Side-chain requirements for a minibinder against a Syntrophomonadaceae thioesterase superfamily protein

A binder at this site had to cover exposed nonpolar side chains on a set of β-strands while accommodating the charges and backbone polar groups scattered around them. Burying the former is generally favorable, whereas taking water from the latter is costly unless a partner replaces it. The target was a thioesterase superfamily protein from Syntrophomonadaceae, possibly a single domain of it, and the binder was a 71-residue minibinder with three helices. All structures were computed, and each change in binding was predicted from the variant's modelled interface rather than measured.

Target sequence: MSRTVNLRHIEALIPLLNRSPYFQLLSMRMCALGKGFCRLEVDLERKHFNPFGSVHGGLCASLIDTAAYWAVYCDLPEEIGITSLDVTVDFVAPAQKGRLVVEGKSIRCGKTVCLALASVNDQDGKLIARGNSKMIVLAGRSISADVVSFLESDPLPPKFLS

Starting binder sequence: MSFDDDDYTEEELDELEKRAEKKFKDMGLTAEEYEANIEYLREIKEENGSLSKADQAFFKAFQLLLRQLKN

Structure prediction before any mutation:
């Protein structure tokens, strides 16, 4: 039985993620994070392109990996973490400008294994890439505590209400 | 929504377990971390009366890895 996610936790966490080094390196932003889902966006810049002028596949892979990971975040108890085993990416179409919209969806979050999907679309809804990730559940780890520690931020409000 | 990892075939579970074991070794999990995972699954077993096939496999894997670390 899942507990109710504390929106104040999410409101505090999203800005931390958005100023973290890899989010800034790729100019990706967490826009929404909740039970079984997350949404990222990237406004495309020249740094995102392969030498041929299209979005680099590595950006898509990074977005899918990130979205799959955070899509299961709210499914996990506070003192439970995950580690990624893999990420699989299908490159569907090129993109050369505009905004990428990334949506992660939790498919399964069992006691030991989580599975999530992610899609990368342009702002007109055209599918650019899609993928999935398998992640292993690890007790004795706190994702939020590790984020706070690395980014040297103030403590976050509790992840769940009561 | 939760998924029961009994959806895995025995071959798929064995492969997943081997990959997870390698990942845990590469991460350098401490004895305390292995013990935390063993305790977590033990508590689930006590609450539910049993573990799923996948949960039991990981329970045994953590115990094995902890023994290897202490040697």
């Amino acid at each position: 039985m899942s507990r109710t996610v504390n929106l104040r936790h999410i409101e505090a966490l999203i800005p931390l993620l958005n100023r973290s080094p890899y989010f800034q390196l790729l100019s990706m932003r967490m826009c929404a994070l909740g039970k079984g889902f997350c949404r990222l966006e990237v406004d495309l810049e020249r740094k995102h392109f392969n030498p041929f002028g299209s979005v680099h596949g590595g950006l898509c892979a990074s977005l899918i990996d990130t979205a799959a990971y955070w899509a299961v975040y709210c499914d996990l108890p506070e003192e439970i973490g995950i580690t990624s085993l893999d990420v699989t990416v299908d490159f569907v179409a090129p993109a050369q400008k505009g905004r990428l919209v990334v949506e992660g969806k939790s498919i399964r979050c069992g006691k030991t294994v989580c599975l999530a999907l992610a899609s990368v679309n342009d702002q007109d809804g055209k599918l650019i890439a899609r993928g999935n990730s398998k992640m292993i559940v690890l007790a004795g780890r706190s994702i939020s505590a590790d984020v706070v520690s690395f980014l040297e931020s103030d403590p976050l409000p509790p992840k769940f209400l009561s | 929504m939760s998924f029961d990892d009994d959806d895995y075939t025995e071959e798929e579970l064995d492969e997943l377990e081997k990959r997870a074991e390698k990942k845990f070794k590469d991460m350098g999990l401490t004895a305390e971390e292995y013990e935390a995972n063993i305790e977590y699954l033990r508590e689930i077993k006590e609450e539910n009366g049993s573990l799923s096939k996948a949960d039991q496999a990981f329970f045994k894997a953590f115990q094995l890895l902890l023994r290897q670390l202490k040697n």

The target presented Ile80, Leu85, Val113, Ile136 and Leu138 on its strands, together with Asp86, Arg108 and Lys134, while Lys111, Thr112 and Arg141 lay in loops. The binder's first helix ran past target residues 83 to 86, its second met the region around Ala139, and its third lay against Thr112. A script chose the substitutions, applying each step to the baseline, the best design up to that point.

The first step combined Y8I and D55Q and was disfavored by the calculation. Tyr8, in the binder's N-terminal loop, had hydrogen-bonded to target Arg108, whereas isoleucine had no polar side-chain group and made no lasting contact. In the third helix, Gln55 still touched target Thr112 but lost the aspartate's hydrogen bond to it and its packing against Lys111. Binder Leu16 also left target Leu85. Target Lys111 gained a backbone hydrogen bond from binder Tyr40 and a salt bridge with binder Glu47, apparently too little to compensate. The starting design remained the baseline.

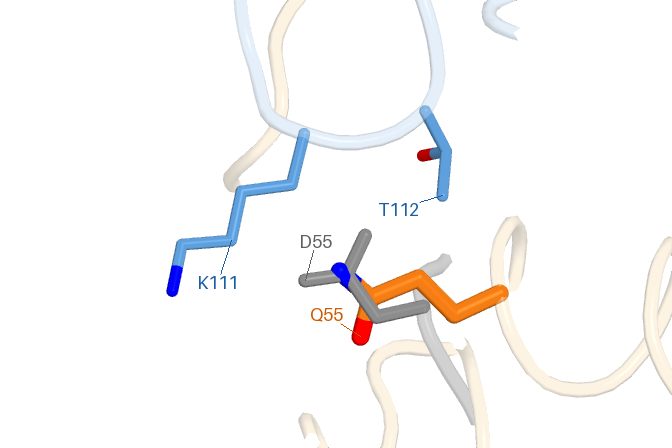
D55Q beside target Lys111 and Thr112, with the old side chain gray, the new one orange and target residues blue, as in all close-ups. Dashes in these pictures mark polar contacts in a single prediction; the text goes by what most predictions agree on, which may be fewer bonds.

Together, F3V, L16I, R19E and N37D were predicted to destabilize the complex severely, leaving no reliable binding arrangement. Binder Phe3 had rested on target Arg108, and binder Leu16 on Leu85, Val113 and Lys134. In the first helix, Arg19 had formed a salt bridge with target Asp86, which a glutamate would be expected to repel. In the second, Asn37 had lain against target Leu138 and Ala139 and hydrogen-bonded to the Ala139 backbone, where aspartate would bring a charge and could not donate a hydrogen bond. The damage could not be assigned to any one substitution, and the set was discarded.

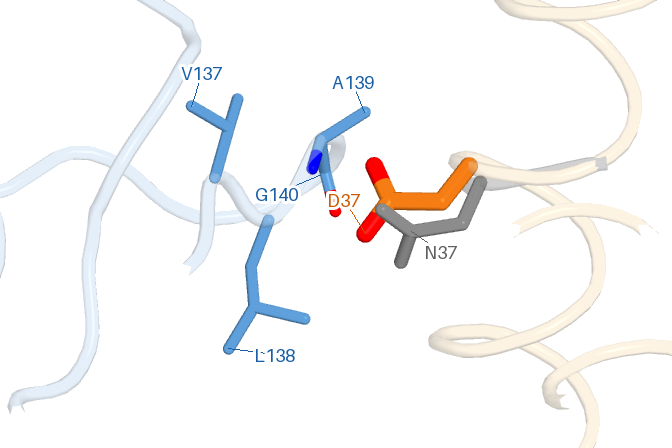
N37D laid onto the earlier design's pose, near target Val137, Leu138, Ala139 and Gly140.

On its own, L16I was favored by the calculation and entered the baseline. Of the leucine's partners on the target, Leu85, Val113 and Lys134, the isoleucine retained only Lys134, and binder Met27 lost touch with target Leu138. The contacts therefore did not explain the gain. The result did suggest that the preceding failure had involved the other substitutions.

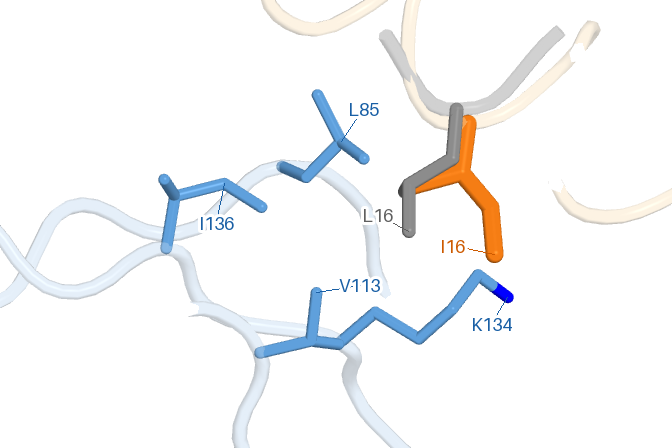
L16I with target Leu85, Val113, Lys134 and Ile136.

The pair A36G and N37R was expected to hurt greatly and was not retained. No dependable placement of the binder emerged. Binder Ala36 had only grazed target Ala139, but glycine tends to weaken a helix. Arginine at the next position put a long, charged side chain where the compact Asn37 had reached the Ala139 backbone, in the vicinity of target Arg141. Either change might have unsettled the second helix at the interface.

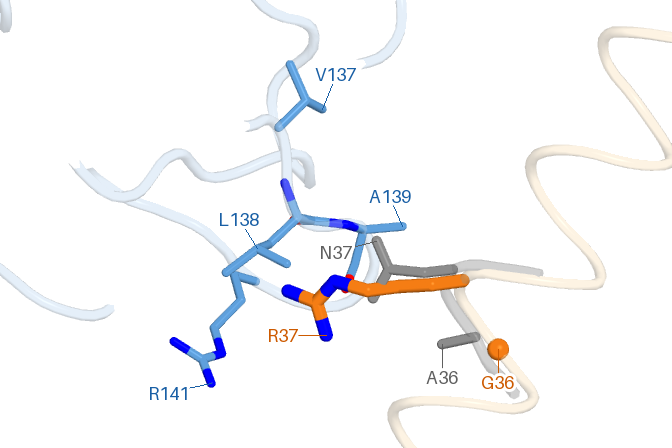
N37R and A36G laid onto the earlier design's pose, with target Val137, Leu138, Ala139 and Arg141.

The next step introduced M1S, A36I, A54V and K70R, which were jointly predicted to stabilize the complex and were all carried forward. Binder positions 1 and 70 had no persistent target contact before or after. Val54, in the third helix, brushed target Thr112 and Val113, where alanine had brushed only Thr112. The clearest difference was that binder Ile36 packed against target Ala139, turning a marginal contact into a fuller one. Binder Met27 also regained target Leu138. Added nonpolar contact was a plausible cause, although no variant separated the four substitutions.

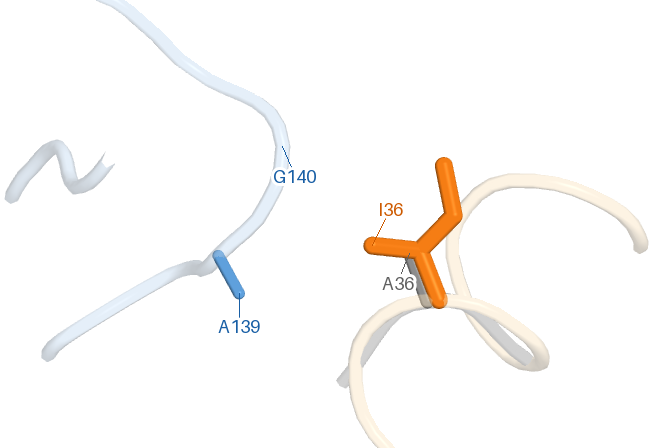
A36I next to target Ala139 and Gly140.

D14Q with F58M left predicted binding essentially unchanged, and the baseline stood. Position 14, in the first helix, did not engage the target with either side chain. Phe58, in the third, had covered target Thr112, Val113 and Ile136, while methionine reached only Thr112. The loss carried no evident penalty, suggesting that a flexible nonpolar residue could stand in for the ring, at least alongside D14Q.

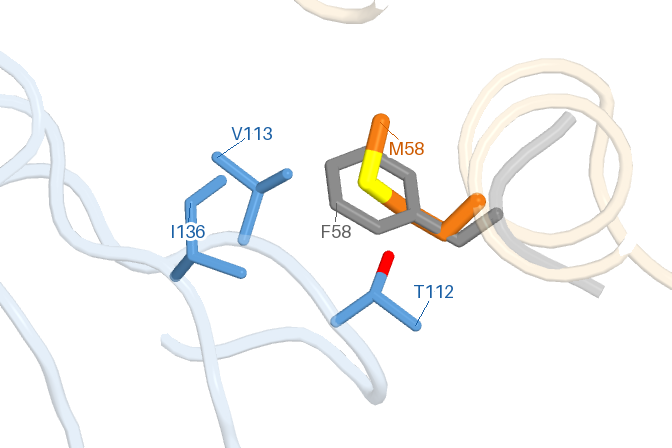
F58M with target Thr112, Val113 and Ile136.

The single substitution N37W was strongly disfavored by the calculation and was dropped. The asparagine had combined close packing on target Leu138 and Ala139 with a hydrogen bond to the Ala139 backbone, and with tryptophan the binder could no longer be placed with confidence. The indole was probably too large for this space and unable to reproduce the amide's bonding geometry. This fitted the earlier results with aspartate and arginine, and here position 37 alone was responsible.

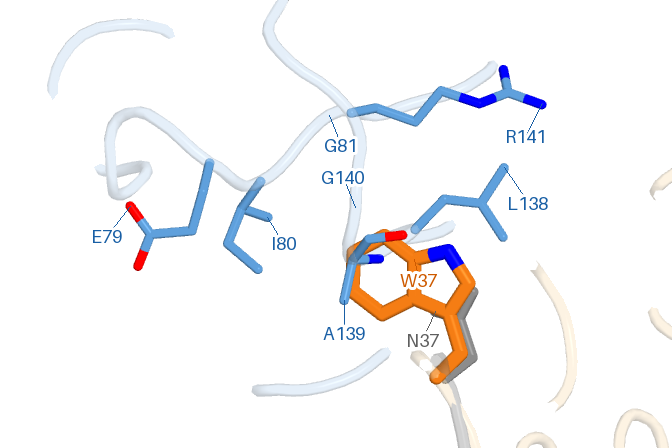
N37W laid onto the earlier design's pose, among target Glu79, Ile80, Gly81 and Leu138 through Arg141.

A large predicted destabilization followed E33F, Y40L, I44F and F58R, and none was kept. Along the binder's second helix, Glu33 had paired with target Arg141, Tyr40 had contacted Ile80 and Ala139 while hydrogen-bonding to the Lys111 backbone, and Ile44 had leaned on Lys111. The new residues removed the carboxylate and the hydroxyl and added bulk at position 44. F58R meanwhile brought a charge to a position facing target Val113 and Ile136. With no trustworthy model of the bound variant, these possible causes could not be distinguished.

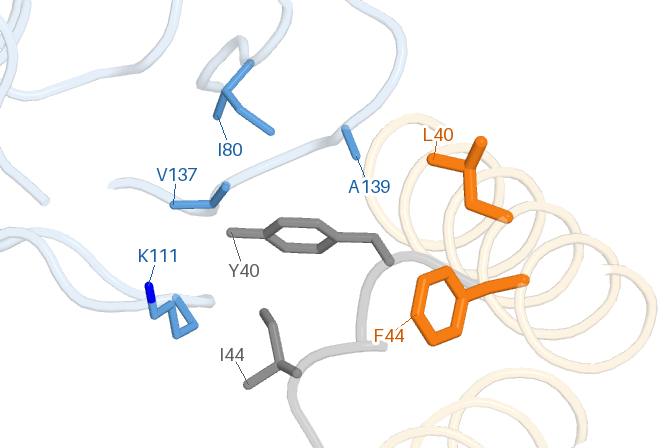
Y40L and I44F laid onto the earlier design's pose, with target Ile80, Lys111, Val137 and Ala139.

R19F, made alone, was expected to hurt substantially and was set aside. Binder Arg19 had packed against target Leu85 and Asp86 and formed a salt bridge with the latter, though it also lay near the like charge of Lys134. Phenylalanine kept only the Leu85 contact. Elsewhere, binder Asp7 lost the salt bridge it had by then formed with target Arg108, and binder Ala20 parted from target Ile136. Pairing with Asp86 thus appeared to be worth more than relief from the neighboring positive charge, and may have helped position the first helix.

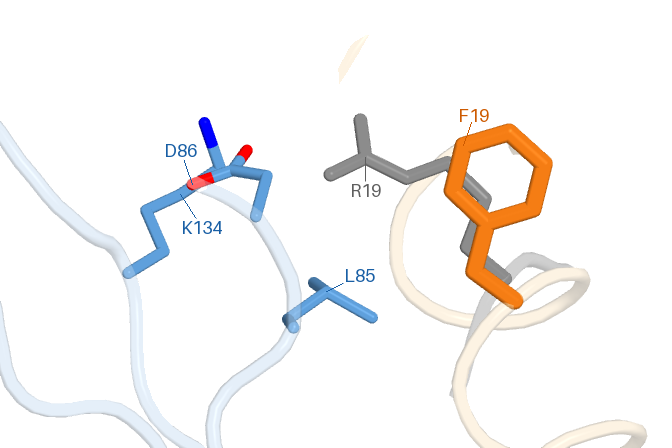
R19F with target Leu85, Asp86 and Lys134.

The calculation heavily disfavored the combination of R19N, K23D, E33K and I44M, which gave no credible complex and did not replace the baseline. Asn19 could not supply a charge to target Asp86. Binder Lys23 had lain along target Thr83 and hydrogen-bonded to the Ser84 backbone, a role poorly suited to a short acid. E33K set a positive charge opposite target Arg141, and I44M altered the side chain resting on target Lys111. The disruption of several polar pairings at once was a likely explanation.

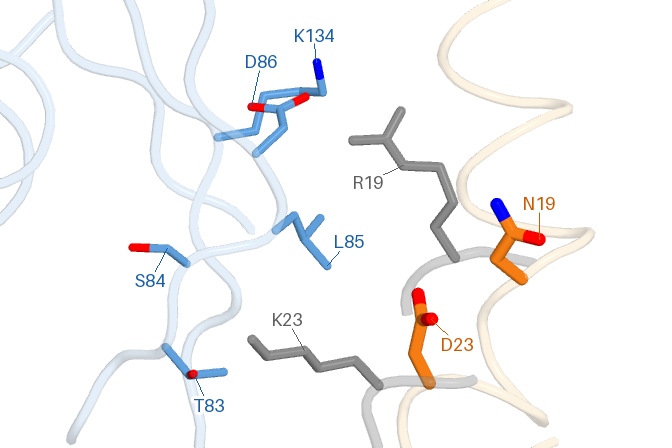
R19N and K23D with target Thr83, Ser84, Leu85, Asp86 and Lys134.

R19V and Y40E were together predicted to destabilize the complex markedly, again without a well-defined bound structure, and were discarded. Valine, like phenylalanine, could offer target Asp86 no salt bridge. Glutamate at binder position 40 replaced the ring that had covered target Ile80 and Ala139 with a charge, and removed the hydroxyl available to the Lys111 backbone. The earlier R19F result made position 19 a reasonable suspect, but the share due to Y40E remained unknown.

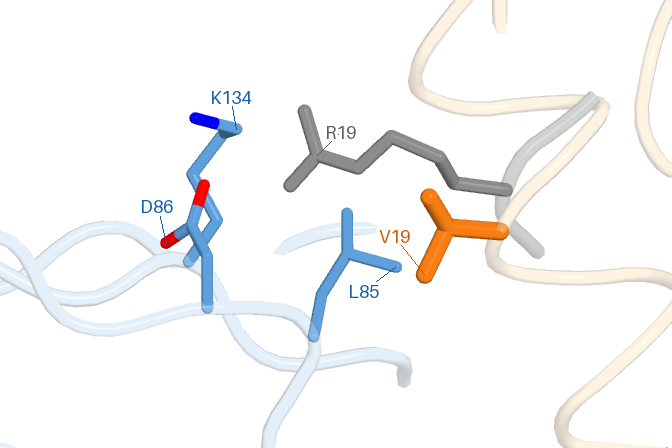
R19V with target Leu85, Asp86 and Lys134.

The step comprising D7E and R19K was expected to help, and both substitutions joined the baseline. In the binder's N-terminal loop, the longer Glu7 preserved the salt bridge with target Arg108 and also packed against it. Lys19 maintained the salt bridge with target Asp86 and the contact with Leu85. It no longer packed on Asp86, but the close approach to the like charge of Lys134 also disappeared. Either substitution could have supplied the gain, and both conserved a charge pair while adjusting its geometry.

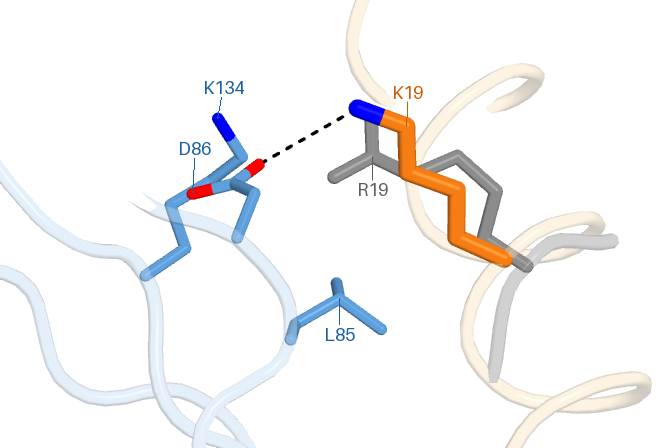
R19K with target Leu85, Asp86 and Lys134.

D55M was disfavored by the calculation and was not adopted. In this baseline, binder Asp55 hydrogen-bonded to both the side chain and the backbone of target Thr112. Methionine still lay against Lys111 and Thr112 but made neither bond, and binder Leu41 also lost contact with Thr112. Nonpolar contact alone seemed an inadequate replacement for polar recognition of this loop.

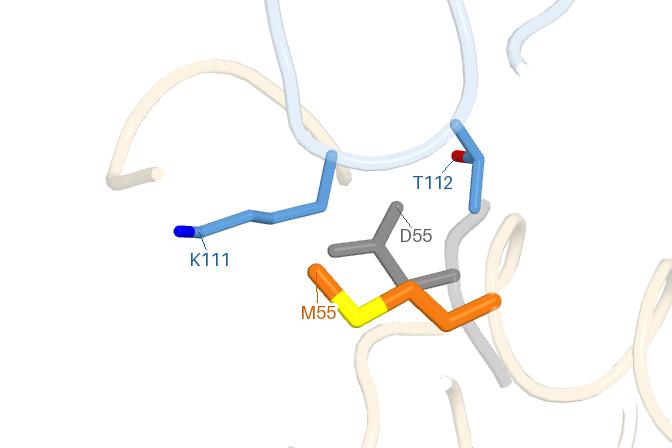
D55M against target Lys111 and Thr112.

D55Q, now tested in isolation, was predicted to destabilize the complex, so Asp55 stayed. Glutamine touched target Thr112 without hydrogen-bonding to it and no longer met Lys111. Binder Glu7 lost its packing on target Arg108, as did binder Leu41 on Thr112. Since glutamine is capable of hydrogen bonding, polarity was evidently insufficient, and the aspartate's short reach, its charge or both probably mattered. The same substitution may have contributed to the result of the first step.

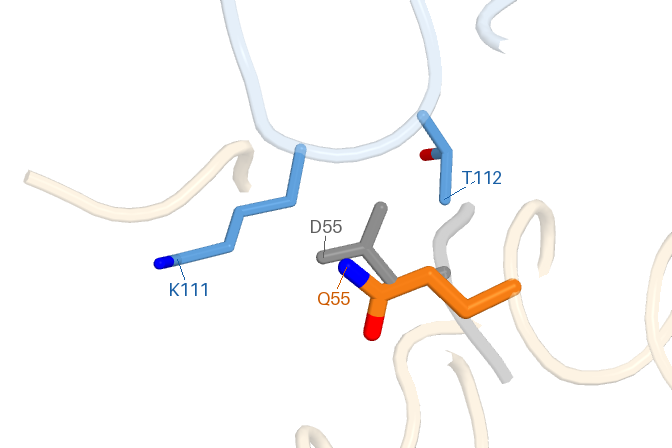
D55Q against target Lys111 and Thr112.

L69V was neither favored nor disfavored to any appreciable degree, and the baseline was retained. The position lay near the end of the binder's third helix, and neither leucine nor valine made sustained contact with the target, consistent with the neutral prediction.

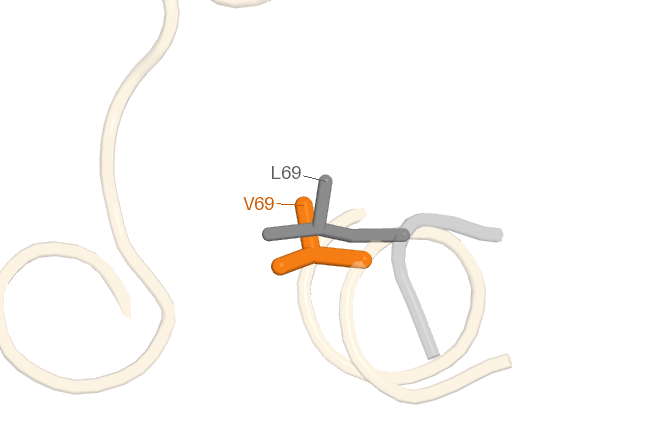
L69V, with no target residue close enough to be drawn.

The set K19Y, K23E, F24W and D55Y was expected to hurt severely, yielded no reliable docked structure and was not taken forward. It removed the binder's charge partner for target Asp86, reversed the charge of Lys23, which had contacted target Thr83, Ile136 and the Ser84 backbone, and enlarged the ring lying on target Ile136 and Leu138. It also replaced the aspartate bonded to target Thr112. The changes at positions 19 and 55 echoed earlier losses, but individual effects were unresolved.

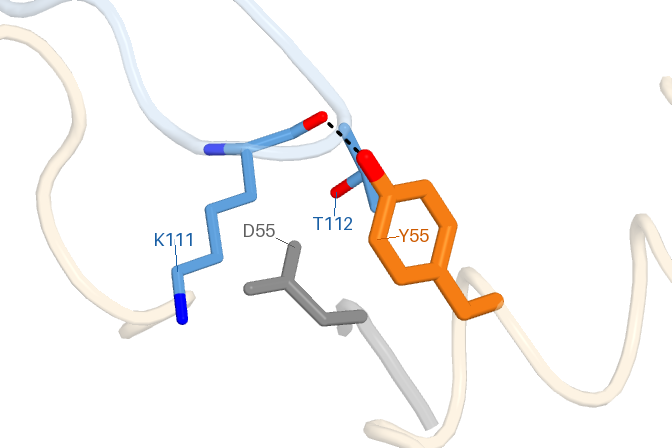
D55Y with target Lys111 and Thr112.

The best design overall carried M1S, D7E, L16I, R19K, A36I, A54V and K70R. It was strongly favored over the starting design by the calculation, and its interface was predicted with confidence.

Final binder sequence: SSFDDDEYTEEELDEIEKKAEKKFKDMGLTAEEYEINIEYLREIKEENGSLSKVDQAFFKAFQLLLRQLRN

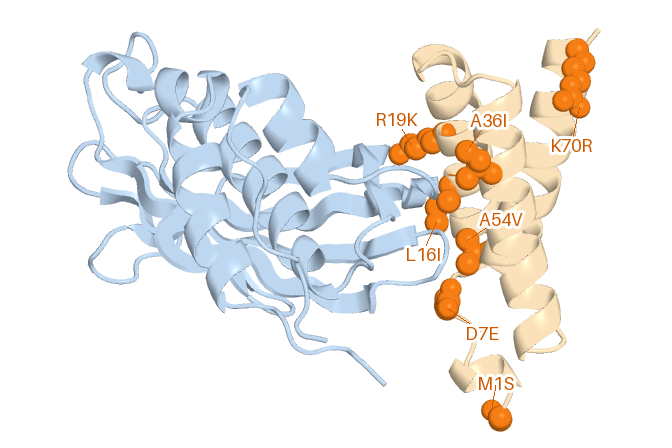
The final complex, with the target pale blue, the binder pale orange and side chains that differ from the start shown as orange spheres.

The predictions favored a nonpolar center held in place by specific polar partners. Binder Ala20, Phe24, Met27, Phe58 and Phe62 covered the patch around target Ile136 and Leu138, with methionine apparently tolerated at position 58. Isoleucine was preferred to leucine at position 16, beside target Lys134, and Ile36 against target Ala139 belonged to a favored combination. The firmest evidence, from single substitutions, supported a positive side chain at binder position 19 for target Asp86, a compact amide at 37 for the Ala139 backbone, and aspartate at 55 for Thr112. The final model also used binder Glu7 and Glu33 opposite target Arg108 and Arg141, and binder Lys23 and Tyr40 at the Ser84 and Lys111 backbones, although none was tested alone. The predictions argued chiefly against removing the charge at position 19, adding bulk at 37, and replacing the aspartate at 55 with a longer, neutral side chain.